Substitution series of a nanobody against a DUF4286 domain-containing protein from Cytophagales

Target sequence: MILYNVTSSIEPEIADEWLVFMRETHMPEVMATGFFIRSQLCRLLDEEEGGITYAAQYYCTSLEQLEEYQRVCAPGLRTDLEIRFPGQYVSFRTVLEVVE

Starting nanobody, numbered sequentially along the chain: QVQLQESGGGLVQPGGSLRLSCAASGFRFIIFYMSWVRQAPGEGREWVSGIRVAGNSTDYADSVKGRFTIARDNVKNTLYLLMDSLKSDDTAVYYCAKPSGGGIYVTDDTDASWGQGTQVTVSS

In silico complex, binder last:
Amino acid sequence: MILYNVTSSIEPEIADEWLVFMRETHMPEVMATGFFIRSQLCRLLDEEEGGITYAAQYYCTSLEQLEEYQRVCAPGLRTDLEIRFPGQYVSFRTVLEVVE
Amino acid sequence: QVQLQESGGGLVQPGGSLRLSCAASGFRFIIFYMSWVRQAPGEGREWVSGIRVAGNSTDYADSVKGRFTIARDNVKNTLYLLMDSLKSDDTAVYYCAKPSGGGIYVTDDTDASWGQGTQVTVSS
């Protein structure tokens, strides 16, 4: 099982609007590509004042499928998010193997 | 606005073949998992097959595996179902479906988009 983890630091002024867009539009579209079997959105706790951080987490069955998603689907979906919230967040991506 | 239009159904004898088509518009076709779903008279909807953007990442229900082939043309925004070795049990209305992200199988996705369907009848 592969975990595709996208950690985003969001400007506080737009964080509520960003969360709504993630839940209602962006994450459903990622899931609708058919590459992921499950997703979840987590908020970072105990964070210092100055930013709000979420982890969008997507589970897929193989690295091959994740690589295909990254090649074909991810660029357009990232662009959609950047157009909606220009310069108002930064993201860091990690690819994890689920060992338990 | 999402639009899906199925075609290519008809009457065929057992053992025959058909090719179904679904013309898609109003959305970014290339990124979505697309499915065929069928409904026989008096029955619930049955997921038949699905295909990811790559065209080589395909899924089939056990009842059609080895007989049906799903394909897509991402230039023409068209989904296909090639049906070989048809049986009377394959008689149904066949629908093209686009998921909303509410589930892997569009039959569980209340916000999925559907076409009008095309009738396939397998009878001697």

All structures and changes in binding described here are computed predictions, and none has been measured.

(1) The first variant makes the substitution Arg28→Ile in CDR1 of the starting nanobody, which is the initial baseline. Arg28 forms a salt bridge with target Asp80. As a result of the substitution, predicted affinity decreases, and arginine is retained. The variant has no reliably modelled binding position, but isoleucine carries no charge, so loss of the salt bridge is a likely cause.

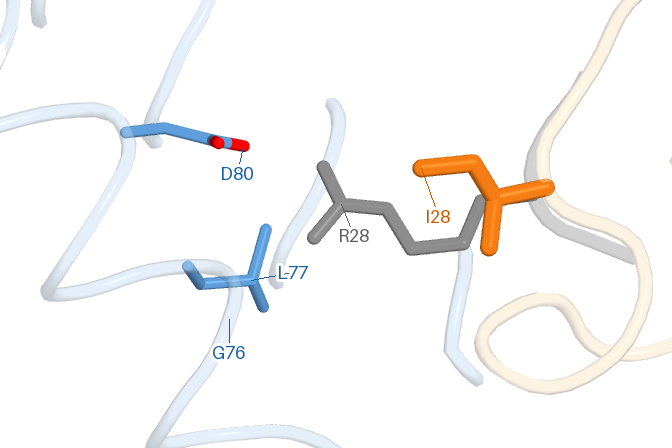
Arg28→Ile overlaid on the baseline pose, with the old side chain in gray, the new one in orange and target Gly76, Leu77 and Asp80 in blue. Each close-up shows one of several predicted models, with close polar atoms joined by dashes; the text counts only contacts that most of the models share.

(2) Ile31→Val shortens a CDR1 side chain that rests against target Cys73 and Leu77. The sequence containing it is predicted to bind more loosely and is set aside. Its placement on the target is uncertain. With one carbon fewer, valine may cover this hydrophobic patch of helix less fully.

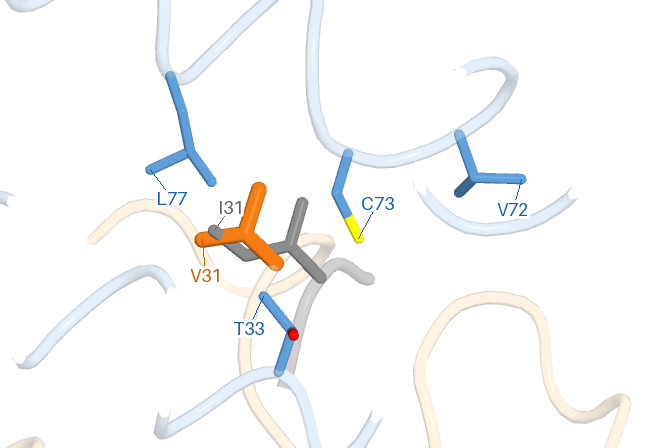
Ile31→Val, with target Thr33, Val72, Cys73 and Leu77.

(3) Ile31→Phe puts an aromatic ring at the same contact with target Cys73 and Leu77. Relative to the baseline, it is expected to be detrimental to binding, so Ile31 stays. No dependable complex emerges. Since a smaller and a larger hydrophobic residue both fare worse, the patch probably selects for shape as well as hydrophobicity.

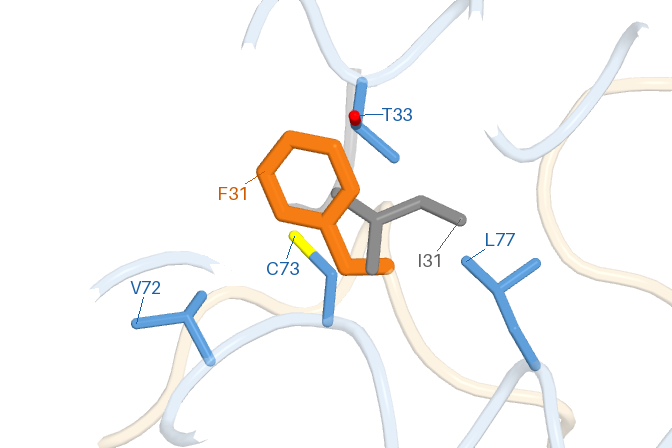
Ile31→Phe, with target Thr33, Val72, Cys73 and Leu77.

(4) Phe32→Ser removes a CDR1 ring that lies against target Ala32. Computed affinity falls as a result, and the baseline is unchanged. The new contacts cannot be assigned with confidence, but a small polar serine would presumably bury less of the alanine's methyl group.

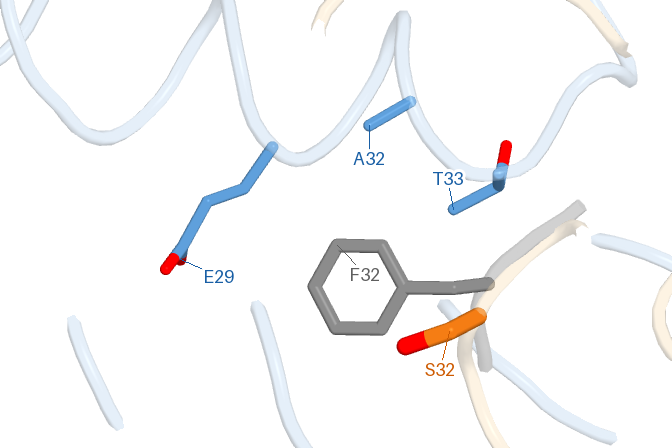
Phe32→Ser overlaid on the baseline pose, with target Glu29, Ala32 and Thr33.

(5) Ala54→Pro alters a CDR2 residue in contact with target Glu68. The proline variant is predicted to bind more tightly and becomes the baseline. Pro54 meets the same glutamate, so no new partner accounts for the gain. Proline restricts the backbone and may hold the loop in a shape suited to binding.

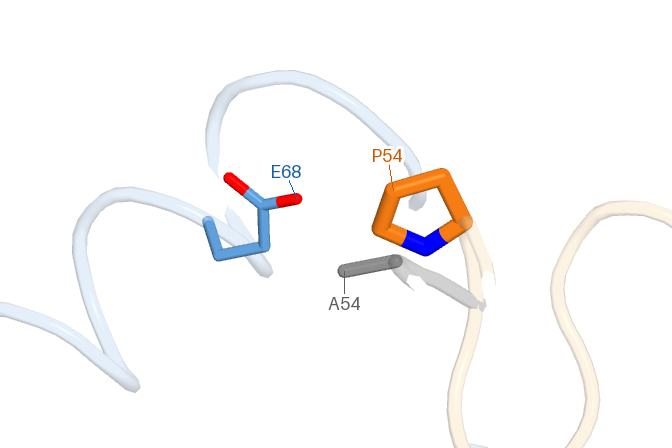
Ala54→Pro beside target Glu68.

(6) Gly101→Val adds a branched side chain where CDR3 grazes target Pro28, Met31 and Ala32. The substitution is predicted to be strongly detrimental to binding and is not kept. The variant cannot be placed reliably. Glycine probably lets the loop approach this target helix more closely than valine allows.

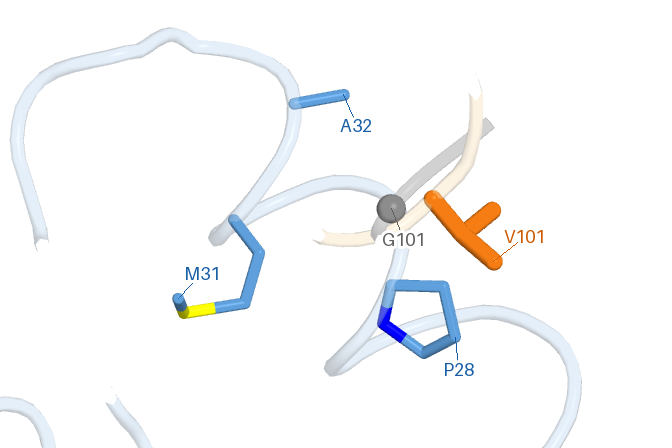
Gly101→Val, with target Pro28, Met31 and Ala32.

(7) Ser100→Val changes the neighbouring CDR3 residue, which makes only glancing contact with target Pro28. As a result, predicted affinity increases, and Val100 joins Pro54 in the baseline. Valine brushes target Ala32 as well as Pro28. Such light contacts explain little, although a nonpolar, β-branched residue might suit these nonpolar neighbours or steady the loop.

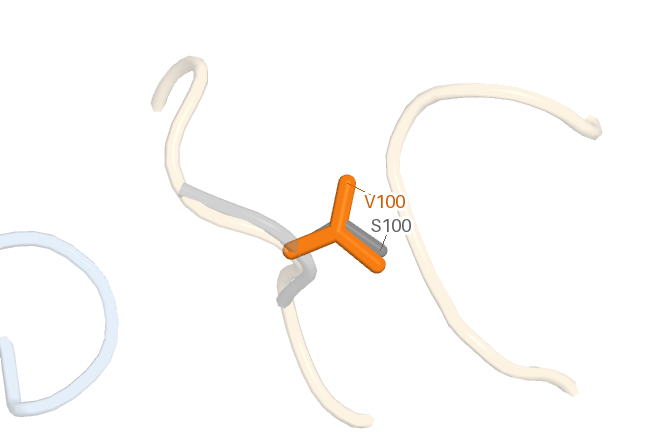
Ser100→Val, with no target residue near enough to be drawn.

(8) Pro54→Tyr replaces the CDR2 proline that sits against target Glu68. The sequence containing tyrosine is predicted to bind far more loosely, and Pro54 remains. The modelled complex is too uncertain to show new contacts. Alanine and proline are both accommodated here, which suggests that the site needs a compact residue and that proline's rigidity is an added benefit.

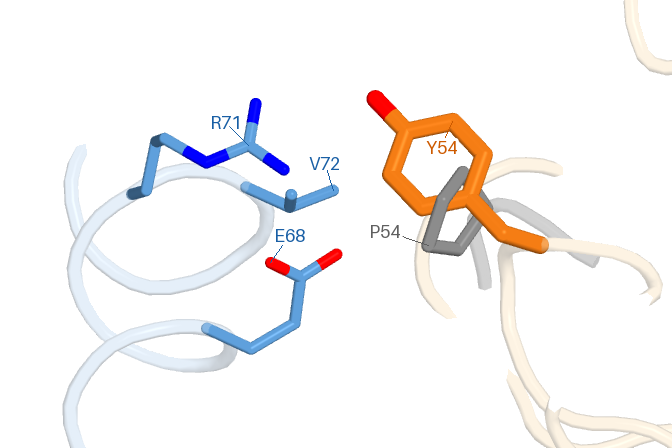
Pro54→Tyr, with target Glu68, Arg71 and Val72.

(9) Ile31→Val again trims the side chain facing target Cys73 and Leu77, now with Pro54 and Val100 present. Relative to this baseline, it is expected to impair binding and is dropped. Val31 reaches both target residues, but binder Arg28 loses a hydrogen bond to the backbone of target Gly76, and binder Val53 loses contact with target Phe35. Isoleucine's extra carbon may therefore help to seat the surrounding loops.

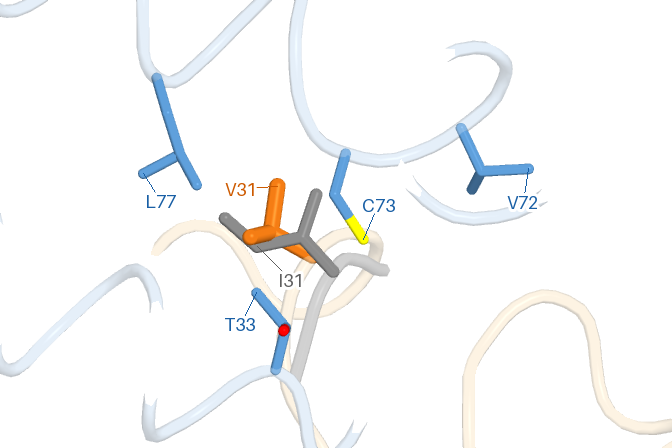
Ile31→Val in the updated baseline, with target Thr33, Val72, Cys73 and Leu77.

(10) Arg52→Tyr replaces a CDR2 arginine that lies along target loop residues Gly34 and Phe35 and hydrogen-bonds to the Gly34 backbone. Predicted affinity drops sharply as a result, so Arg52 is kept. No trustworthy binding arrangement is obtained. A rigid ring probably cannot follow the target loop as the long, flexible arginine does.

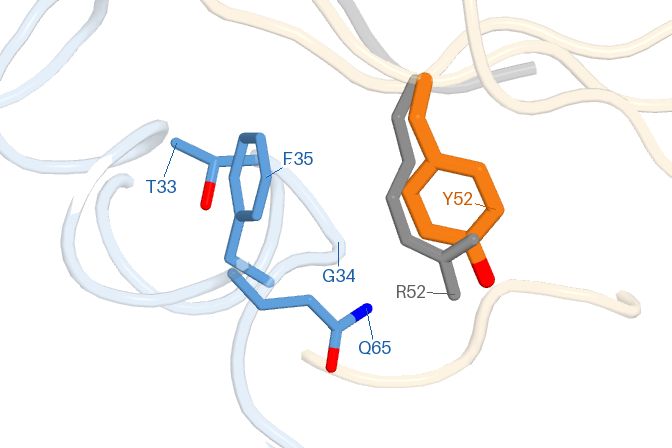
Arg52→Tyr, with target Thr33, Gly34, Phe35 and Gln65.

(11) Arg52→Ser puts a short polar residue at the same contact with target Gly34 and Phe35. This sequence is predicted to bind much more loosely and is set aside. Its orientation on the target is unresolved. Serine and tyrosine can both donate hydrogen bonds, so arginine's reach, packing or charge probably matters more than that ability alone.

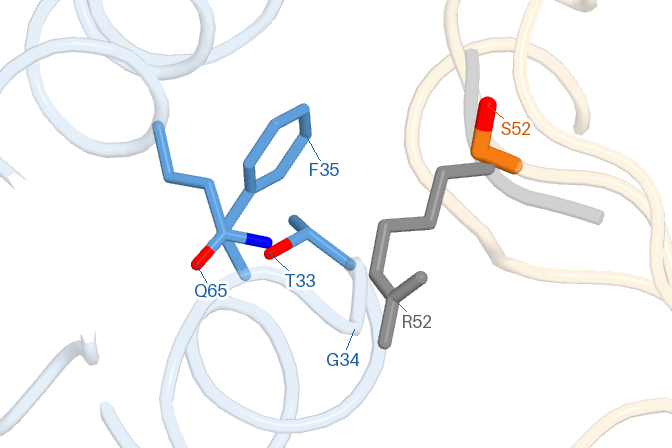
Arg52→Ser, with target Thr33, Gly34, Phe35 and Gln65.

(12) Gly101→Met introduces a flexible, unbranched side chain where glycine skims target Pro28, Met31 and Ala32. It is expected to be highly detrimental relative to the baseline, and Gly101 stays. As with valine, the complex is poorly defined. Two differently shaped side chains now carry a large cost, suggesting either a lack of room or a backbone conformation that requires glycine.

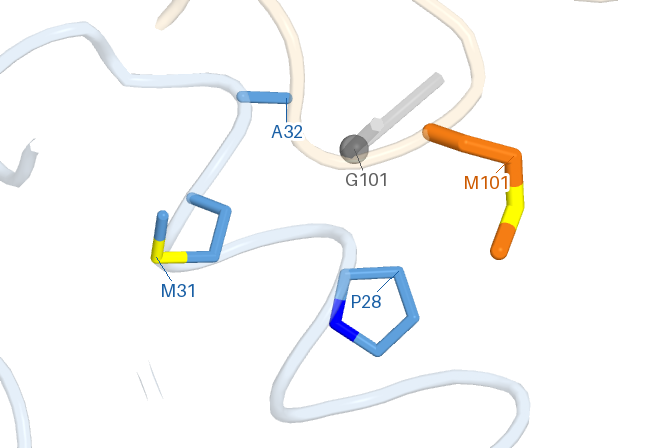
Gly101→Met, with target Pro28, Met31 and Ala32.

(13) Tyr33→Ala truncates a CDR1 residue that contacts target Gly34 and shares a main-chain hydrogen bond with target Ala32. As a result, computed affinity decreases, and tyrosine is retained. Ala33 keeps the hydrogen bond, which needs no side chain, but loses the Gly34 contact, and the nanobody shifts. Binder Val53 gains a main-chain hydrogen bond with target Thr33 and contacts with Thr33 and Cys73. Meanwhile, binder Arg28 loses its bonds to target Gly76 and Asp80, and binder Ile31 leaves target Cys73. The ring appears to maintain an orientation worth more than the contacts gained.

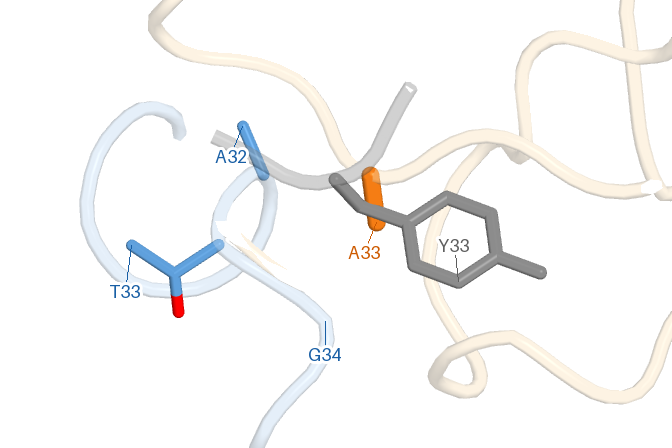
Tyr33→Ala, with target Ala32, Thr33 and Gly34.

(14) Arg28→Ile is repeated in the current baseline, where the arginine forms salt bridges with target Glu29 and Asp80 and a hydrogen bond to the Gly76 backbone. The isoleucine sequence is predicted to bind far more loosely and is not adopted. Again it has no dependable placement. The penalty is larger than in variant 1, plausibly because arginine now supports a wider polar network that a hydrocarbon side chain cannot replace.

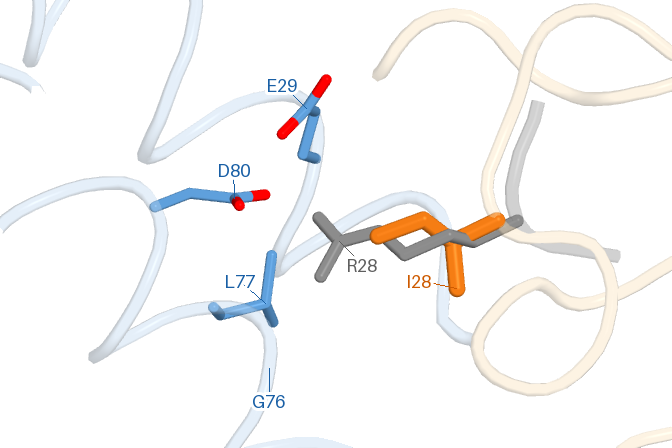
Arg28→Ile, with target Glu29, Gly76, Leu77 and Asp80.

(15) Val53→Tyr enlarges a CDR2 residue nestled against target Phe35 and Val72. Relative to the baseline, it is predicted to be detrimental, and Val53 remains. Tyr53 touches Val72 but not Phe35. Binder Arg28 also loses its hydrogen bond to target Gly76, and binder Ile31 its contact with target Cys73. The ring is probably too bulky for this hydrophobic site and disturbs the fit of CDR1.

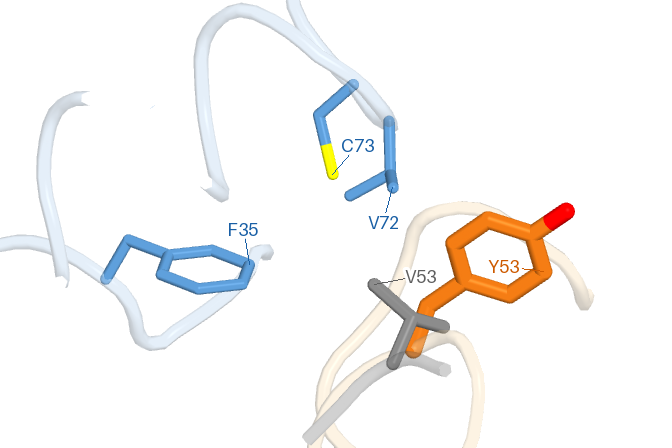
Val53→Tyr, with target Phe35, Val72 and Cys73.

(16) Ile30→Ser places a small polar residue at a CDR1 position in marginal contact with target Val72. As a result, predicted affinity rises, and Ser30 enters the baseline. Its own contact with Val72 remains marginal. Elsewhere, binder Phe32 gains contact with target Thr33, and binder Arg52 reaches target Gln65 while giving up its hydrogen bond to Gly34. The benefit is probably indirect, with reduced bulk letting the loops settle, and that hydrogen bond appears dispensable.

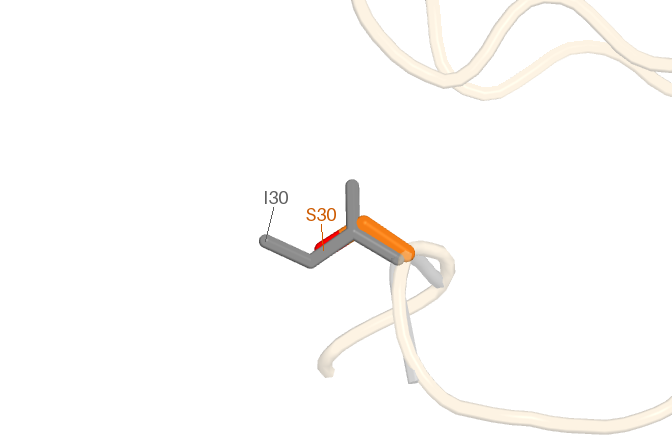
Ile30→Ser, with no target residue near enough to be drawn.

(17) Asp108→Ser removes a negative charge from a CDR3 position with no persistent target contact. The sequence containing it is predicted to bind about as tightly as the baseline, which keeps Asp108. Serine likewise makes no lasting contact, consistent with a position outside the interface.

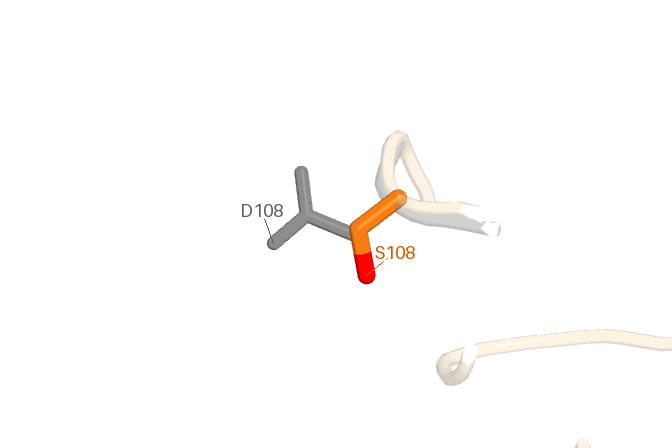
Asp108→Ser, with no target residue near enough to be drawn.

The best design overall is variant 16, which combines Ile30→Ser, Ala54→Pro and Ser100→Val. It is predicted to bind far better than the starting nanobody, and its interface is modelled with confidence.

Final sequence: QVQLQESGGGLVQPGGSLRLSCAASGFRFSIFYMSWVRQAPGEGREWVSGIRVPGNSTDYADSVKGRFTIARDNVKNTLYLLMDSLKSDDTAVYYCAKPVGGGIYVTDDTDASWGQGTQVTVSS

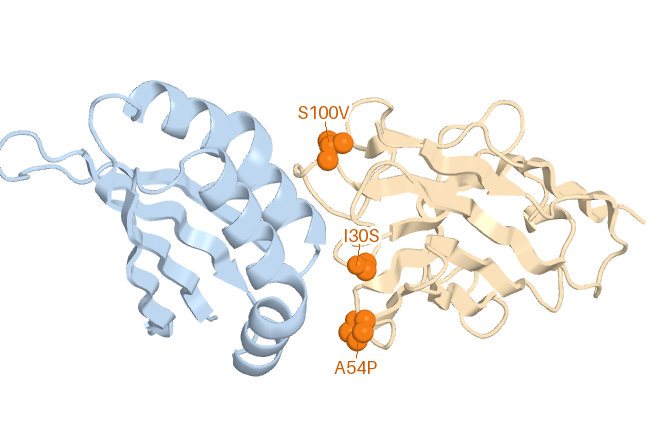
The final complex, with the target in pale blue, the nanobody in pale orange and the side chains that differ from the start as orange spheres.

The predictions favor a binder whose CDR1 and CDR2 carry most of the interface, spanning the target's helices and its Gly34–Phe35 loop. In CDR1, they favor a long, positively charged arginine at 28 to reach target Asp80 and the Gly76 backbone, and isoleucine at 31 to fit target Cys73 and Leu77. Aromatic residues are preferred at the next two positions: binder Phe32 covers target Glu29, Ala32 and Thr33, while binder Tyr33 rests on target Gly34 and bonds through its backbone to Ala32. In CDR2, the preference is for arginine at 52 along target Gly34, Phe35 and Gln65, a compact hydrophobic valine at 53 against target Phe35 and Val72, and proline at 54 against target Glu68.

At the margins, where binder Pro99 meets target Ala32, the predictions favor valine at 100 and glycine at 101, along with serine over isoleucine at 30 in CDR1. Light contact thus does not mean that a position is unimportant. The changes most to be avoided are replacing either interface arginine, adding a side chain at 101 and placing a bulky ring at 54. Resizing Ile31, enlarging Val53 or removing the ring at 32 or 33 also lowers predicted affinity.